User: The target is the bacterial ribonuclease VapC: MYLVETDVVSAAAPTKAAGPPPFAAWMDAQSLNLFLSAVSIAEIEDGIAKLRREGATKKARDLAAWIDTLVHLYTDRVLVFDLGLARIAGRVSDKARGLGLTPGFADIIIAATALHHDLVLLTRNTRDFLPLGVKVHDPFVSLPG

The starting minibinder is: SKEEDIAKMKEAAEMARERLKVVKNKIVKEFWEKILALLEKYPNDPKKFAEEGKKVWDEYAPKMSRLLGLGTLLGHGAAIAKARMIILEVLAQ

The two are predicted to dock like this:
């Protein structure tokens, strides 16, 4: 079971010139085992707003359609930040502080989500998550499993 | 406008042909086969395409959300989202 971080989700976004990421076939094969955090949805919405401010209206429209369809079809795969997770996030924040790390709150929530649900986090940013005790894998380096 | 909708539909047909060359998932393949058939049947009738396309979407959306996972959309999803957007935009007119 995997939690897909925003940077991996963004590689699949319709605004990327490179086309489907190299792990696209693997993601299709693992379809039922993938989850997102609601924080990733928030980060994508922030990116859409930035594209609109920059005048990149076609890109913003395409990305908005993509995220709307994703939410329409797969709401059950988007994990929310609830009270139970908030308590875990507080402990993760303290662990990061004890290690001298300063992760943003989004990264703390994603780490807490992966720990709470016992998920392997798919991310390019393995260096920021591994010290927090999160199982991590960079799908751009190799396919999991 | 009708001309803009026809242009979007032509783009969608080209996209459907390219996706059918590479898609391996049976449910996604069937979805694209049916969408492409409608685009070829009604190339200049956006309203009829959208009406029939909505029926195809309503049939396949539950299959995609229940039987497929998030990975299908992440791996192939830009095209699926664009097809849905064209259907909804034309229906809204």
């Amino acid at each position: 079971m995997y939690l897909v971080e925003t940077d991996v989700v963004s590689a699949a976004a319709p605004t990327k010139a490179a086309g489907p990421p190299p792990f696209a076939a693997w993601m299709d094969a693992q379809s039922l085992n993938l989850f997102l955090s609601a924080v990733s949805i928030a980060e994508i919405e922030d990116g859409i707003a930035k594209l609109r401010r920059e005048g990149a209206t076609k890109k913003a429209r395409d990305l908005a359609a993509w995220i709307d369809t994703l939410v329409h079809l797969y709401t059950d795969r988007v994990l929310v930040f609830d009270l139970g997770l908030a308590r875990i996030a507080g402990r993760v924040s303290d662990k990061a502080r004890g290690l001298g790390l300063t992760p943003g709150f989004a990264d703390i929530i994603i780490a807490a989500t992966a720990l709470h649900h016992d998920l392997v986090l798919l991310t390019r940013n393995t260096r920021d998550f591994l010290p927090l005790g999160v199982k991590v894998h960079d799908p751009f380096v190799s396919l999991p499993g | 406008s009708k001309e803009e909708d026809i242009a979007k539909m032509k783009e969608a047909a080209e996209m459907a042909r390219e996706r059918l060359k590479v898609v391996k998932n049976k449910i996604v393949k069937e979805f694209w086969e049916k969408i492409l058939a409608l685009l070829e049947k009604y190339p200049n009738d956006p309203k009829k395409f959208a009406e029939e396309g909505k029926k195809v979407w309503d049939e396949y959306a539950p299959k995609m959300s229940r039987l497929l996972g998030l990975g299908t959309l992440l791996g192939h999803g830009a095209a699926i989202a664009k097809a849905r957007m064209i259907i909804l935009e034309v229906l809204a007119q």

Model: All structures and binding effects discussed here are computed predictions, not measurements.

User: Is the interaction with the target likely to be reinforced by W57H in the binder?

Model: No, it is likely undermined. Trp57, in binder helix 3, rests against the target's Thr69, His72 and Leu73. With histidine there, the binder has no reliable predicted placement, perhaps because the smaller, more polar ring covers this patch poorly.

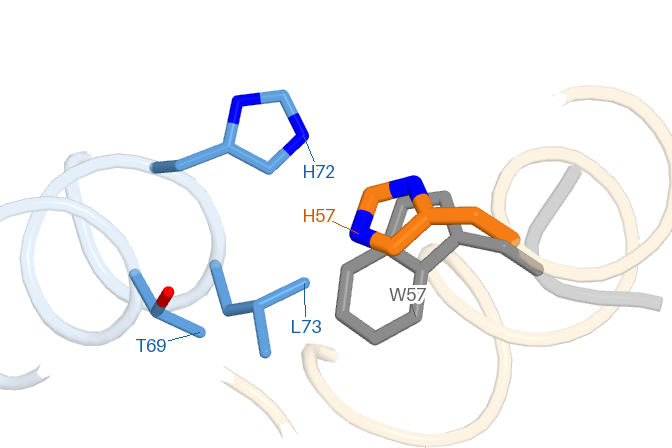
W57H, with the old side chain in gray, the new one in orange, and target residues Thr69, His72 and Leu73 in blue. Only one of the repeated predictions is pictured each time, with dashes for its possible hydrogen bonds; the discussion ignores those that don't recur across predictions.

User: Would the G69H variant bind better or worse than the parent sequence?

Model: Worse, by prediction. Gly69, in the loop before binder helix 4, hydrogen-bonds through its backbone to the target's Ser31 and Tyr74. The variant yields no convincing complex, so this turn may need glycine's flexibility or small size.

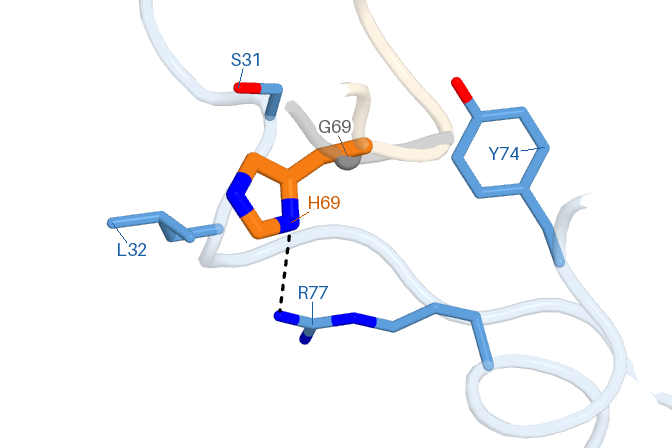
G69H beside target residues Ser31, Leu32, Tyr74 and Arg77.

User: Does combining K8R and E89R sacrifice binding strength?

Model: Yes, predicted strength is sacrificed. The target's Arg61 lies near the like-charged Lys8 of binder helix 1 and forms a salt bridge with Glu89 of helix 4. With two arginines there, the binding arrangement becomes uncertain. Charge repulsion is plausible, though the substitutions cannot be judged separately.

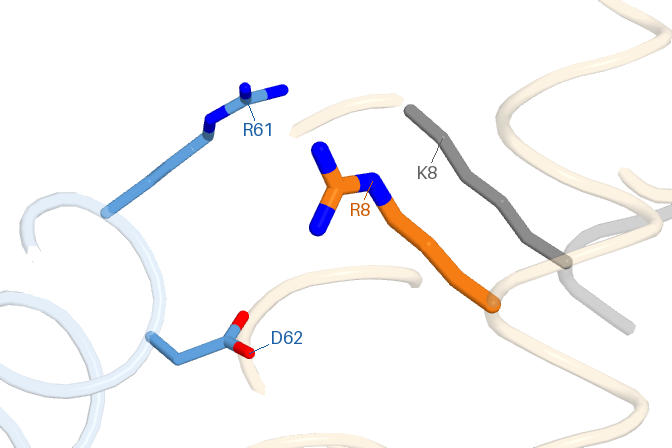
K8R beside target residues Arg61 and Asp62.

User: Is R66N likely to reinforce the interaction?

Model: No, it likely undermines it. Arg66, in binder helix 3, has no lasting contact with the target, yet the asparagine variant cannot be placed with confidence. The contacts do not explain this.

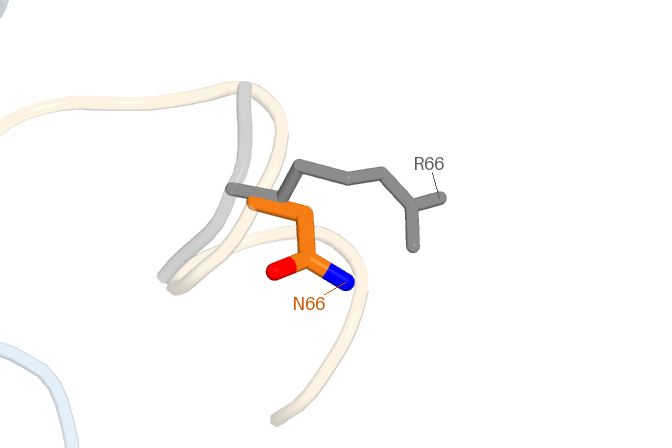
R66N, with no target residue near enough to show.

User: Would S65R bind better or worse than the parent sequence?

Model: Far better, by prediction. Ser65, in binder helix 3, touches only the target's Leu73. Arginine keeps that contact, lies against target His72 and hydrogen-bonds to its backbone, a reach that its long stem and polar tip probably allow. Elsewhere, binder Gly71 gains a backbone hydrogen bond with target Ser31, and binder His76 bonds to and rests against target Asp28. This variant becomes the parent sequence.

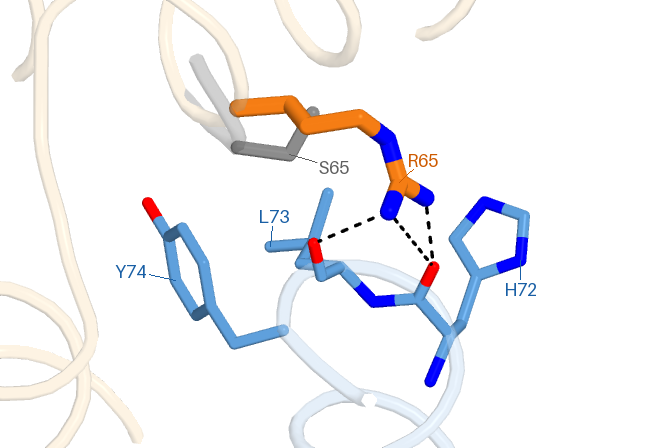
S65R beside target residues His72, Leu73 and Tyr74.

User: Does G69S sacrifice binding strength?

Model: Yes, modelled strength falls. Serine trades the binder loop's backbone hydrogen bond to target Ser31 for a bond to target Asp28, and touches both. The neighboring binder Leu70 also loses its backbone bond to Ser31. As with histidine, a side chain here seems to disturb the turn, so glycine stays.

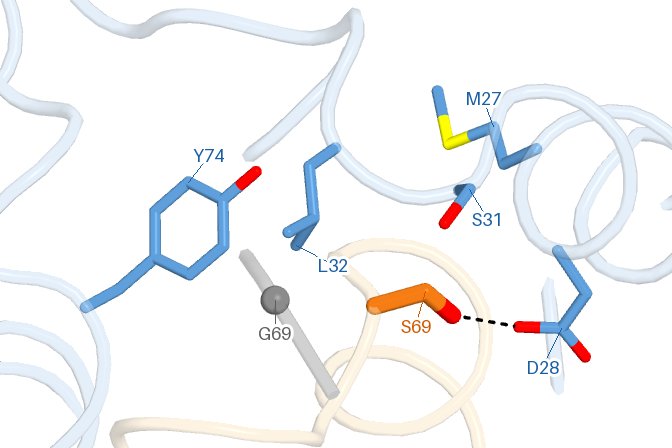
G69S among target residues Met27, Asp28, Ser31, Leu32 and Tyr74.

User: Are W57F and R65S together likely to reinforce the interaction?

Model: No, it is likely undermined severely. Binder Trp57 and Arg65 both cover the target's His72 and Leu73, and without them no dependable complex emerges. Undoing the earlier arginine gain could explain much of the drop, leaving phenylalanine's share unclear.

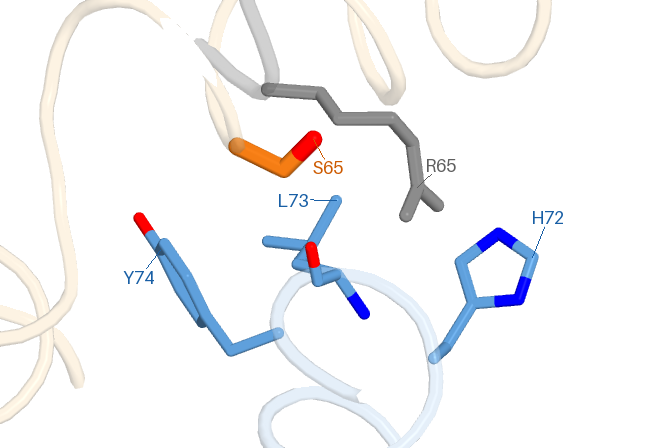
R65S beside target residues His72, Leu73 and Tyr74.

User: Would K8D bind better or worse than the parent sequence?

Model: It is expected to bind better. In binder helix 1, aspartate replaces a positive charge near the target's Arg61 and forms a salt bridge with it. Turning repulsion into attraction apparently outweighs losses elsewhere, including the bridge from binder Arg84 to target Asp68. K8D is carried forward.

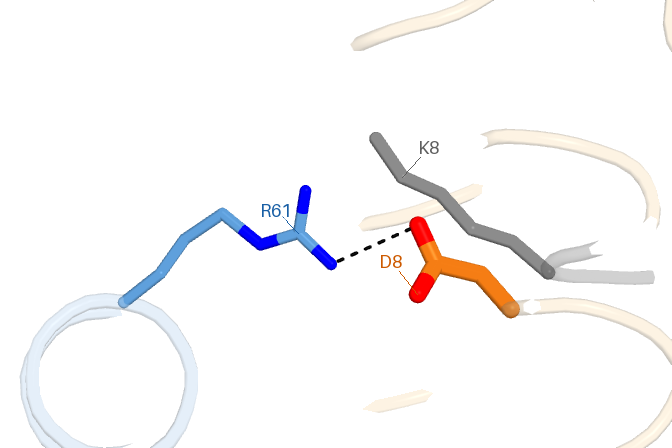
K8D beside target residue Arg61.

User: Does G77L sacrifice binding strength?

Model: No, predicted strength improves. Gly77, in binder helix 4, only grazes the target's Trp66, whereas leucine nestles against Trp66, Thr69 and Leu70. Filling this largely hydrophobic space probably more than repays the backbone hydrogen bonds lost around the binder's preceding loop. G77L joins the parent sequence.

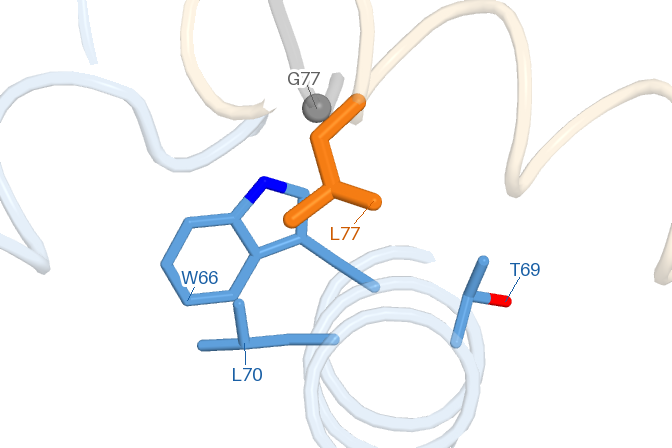
G77L beside target residues Trp66, Thr69 and Leu70.

User: Is L70P likely to reinforce the interaction?

Model: No, it likely weakens it. Leu70 begins binder helix 4 and contacts the target's Met27, Leu34 and Tyr74. Proline touches target Tyr74 and Arg77 instead, while binder Gly71 and Thr72 lose their backbone bonds to target Asp28. The short, rigid ring may both miss the hydrophobic patch and reshape the helix start.

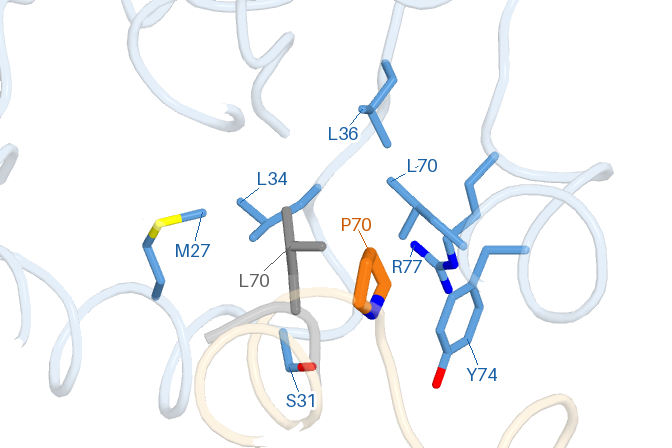
L70P among target residues including Met27, Leu34, Tyr74 and Arg77.

User: Would I80T bind better or worse than the parent sequence?

Model: Far worse, by prediction. Either residue at this spot in binder helix 4 merely brushes the target's Thr69, so direct contacts do not explain the drop. The binder shifts, however, parting its Trp57 from target His72 and its Leu70 from target Met27. Isoleucine may support the binder's own packing.

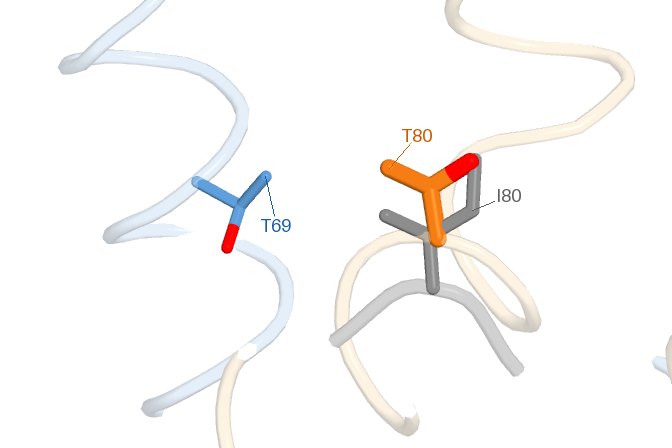
I80T beside target residue Thr69.

User: Does A78Q sacrifice binding strength?

Model: No, predicted strength is preserved. Ala78, in binder helix 4, lightly touches the target's Pro14 and Trp66. Glutamine rests on Pro14 and hydrogen-bonds to the backbone of target Ala12, but binder Glu11 and Lys82 lose their salt bridges to target Lys58 and Asp62, respectively. These changes may cancel, and alanine stays.

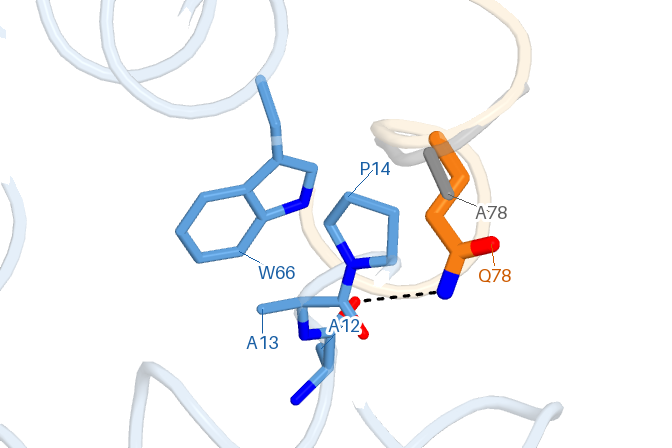
A78Q beside target residues Ala12, Ala13, Pro14 and Trp66.

User: Are G75E and Q93R together likely to reinforce the interaction?

Model: Yes, it is likely reinforced. Gly75, in binder helix 4, hardly reaches the target's Pro20, while glutamate lies against Pro20 and Ala24 and may also steady the helix. At the binder's tail, neither Gln93 nor Arg93 holds a contact. The new packing is suggestive, but neither substitution is tested alone. Both are carried forward.

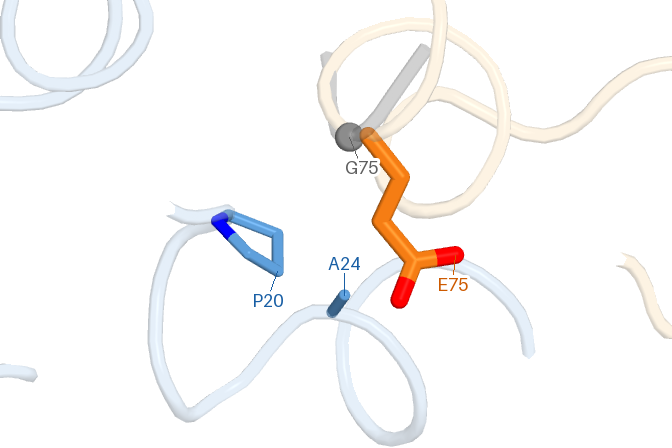
G75E beside target residues Pro20 and Ala24.

User: Would T72I with E75K bind better or worse than the parent sequence?

Model: It is predicted to bind worse. In binder helix 4, Thr72 hydrogen-bonds to the target's Asp28 through both backbone and side chain. Isoleucine touches Asp28 but, lacking a hydroxyl, keeps only the backbone bond. Binder Lys75 gives up glutamate's packing against target Pro20 and Ala24 and scarcely reaches Asp28. Either loss could matter.

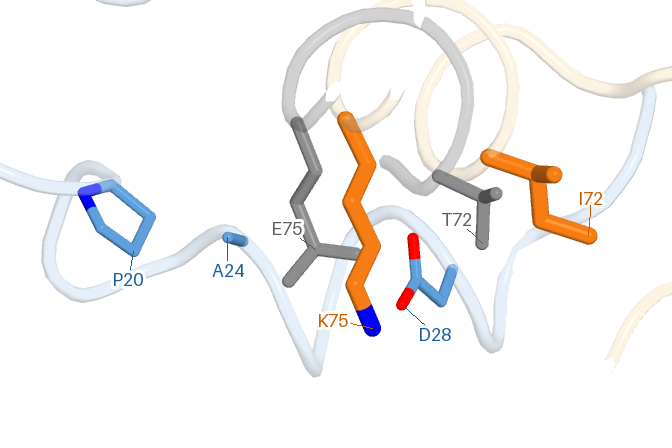
T72I and E75K beside target residues Pro20, Ala24 and Asp28.

User: Does D8E sacrifice binding strength?

Model: No, computed strength is about the same. Glutamate keeps the binder's salt bridge to target Arg61 and adds one to Lys58, but also approaches the target's negative Asp62, which may offset the gain. The parent sequence keeps aspartate.

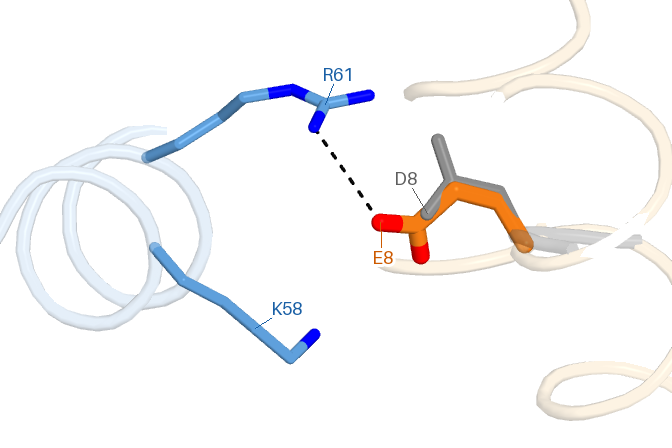
D8E beside target residues Lys58 and Arg61.

User: Is E89L likely to reinforce the interaction?

Model: No, it is likely left as is. Leucine removes the salt bridge from binder helix 4 to target Arg61 and makes no lasting contact itself. That bridge seems dispensable, perhaps because binder Asp8 also pairs with Arg61. The substitution is not kept.

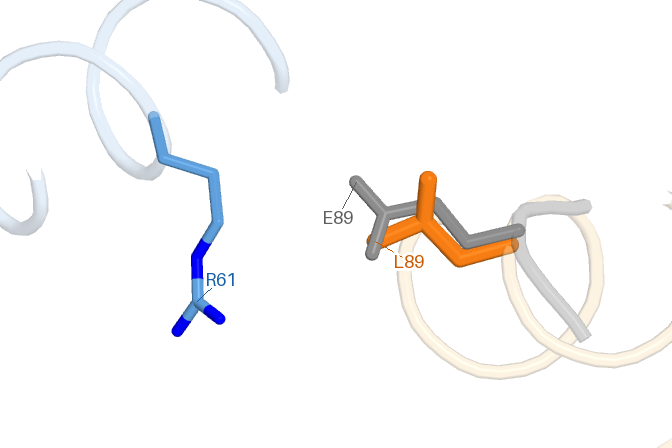
E89L beside target residue Arg61.

User: Would T72N with A81L bind better or worse than the parent sequence?

Model: Far worse, by prediction. In binder helix 4, Thr72 bonds to the target's Asp28, and Ala81 fits against its Ala65, Trp66 and Thr69. The variant has no trustworthy modelled placement. Leucine may crowd a snug site, or asparagine may upset the hydrogen bonds; their effects cannot be separated.

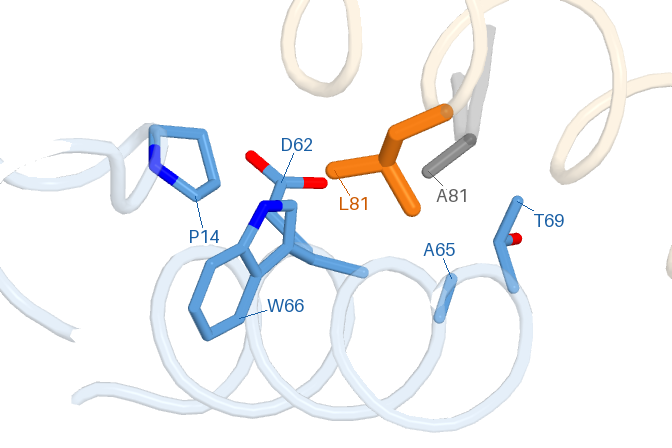
A81L among target residues Pro14, Asp62, Ala65, Trp66 and Thr69.

User: Does pairing L70F with I80V sacrifice binding strength?

Model: Yes, strength is expected to fall. In binder helix 4, Phe70 keeps leucine's contacts, reaches target Leu36 and makes backbone bonds to target Asp28 and Ser31. Binder Val80 still skims target Thr69 but no longer Leu73. Meanwhile, the binder's Leu73, Leu74 and Glu75 each lose some packing, so either substitution may alter how the helix sits.

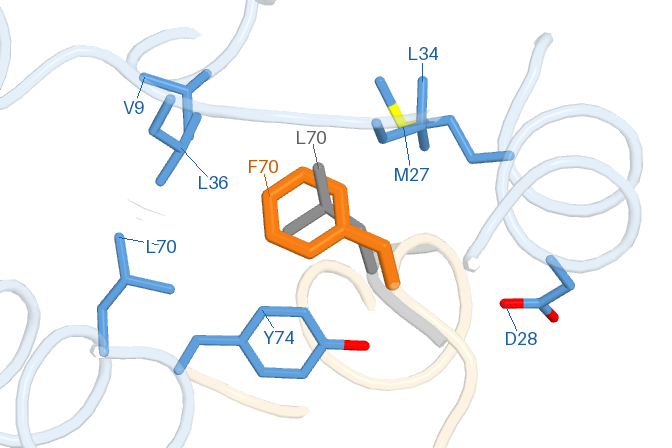
L70F among target residues including Met27, Asp28, Leu34, Leu36 and Tyr74.

User: Which design ranks best overall?

Model: The variant carrying K8D, S65R, G75E, G77L and Q93R is predicted to bind far better than the start, with a confidently modelled interface.

Its sequence is: SKEEDIADMKEAAEMARERLKVVKNKIVKEFWEKILALLEKYPNDPKKFAEEGKKVWDEYAPKMRRLLGLGTLLEHLAAIAKARMIILEVLAR

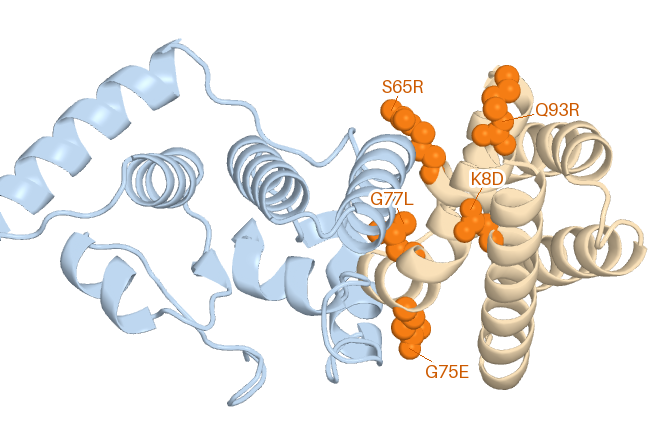
The whole complex, with the target in pale blue, the binder in pale orange and side chains that differ from the start as orange spheres.

User: What does this target want from a binder?

Model: The predictions favor a largely hydrophobic face on binder helix 4. Its Leu70, Leu73 and Leu74 cover the region around target Met27 and Tyr74, while its Leu77 and small Ala81 meet target Trp66 and Thr69. Along the same helix, Thr72 hydrogen-bonds to target Asp28, Glu75 lies against target Pro20 and Ala24, and Arg84 pairs with target Asp68.

On binder helix 3, they favor a large aromatic Trp57 and a long Arg65 over target His72 and Leu73. Binder position 8 does best with an acidic side chain facing target Arg61, while positions 78 and 89 tolerate the substitutions tried.

They also favor keeping the binder's flexible Gly69, along with Arg66 and Ile80 despite their scant target contact, and avoiding proline at position 70. Less certainly, since these substitutions come in pairs, they disfavor arginines at binder positions 8 and 89, extra bulk at 70 or 81, lysine at 75 and loss of the hydroxyl at 72.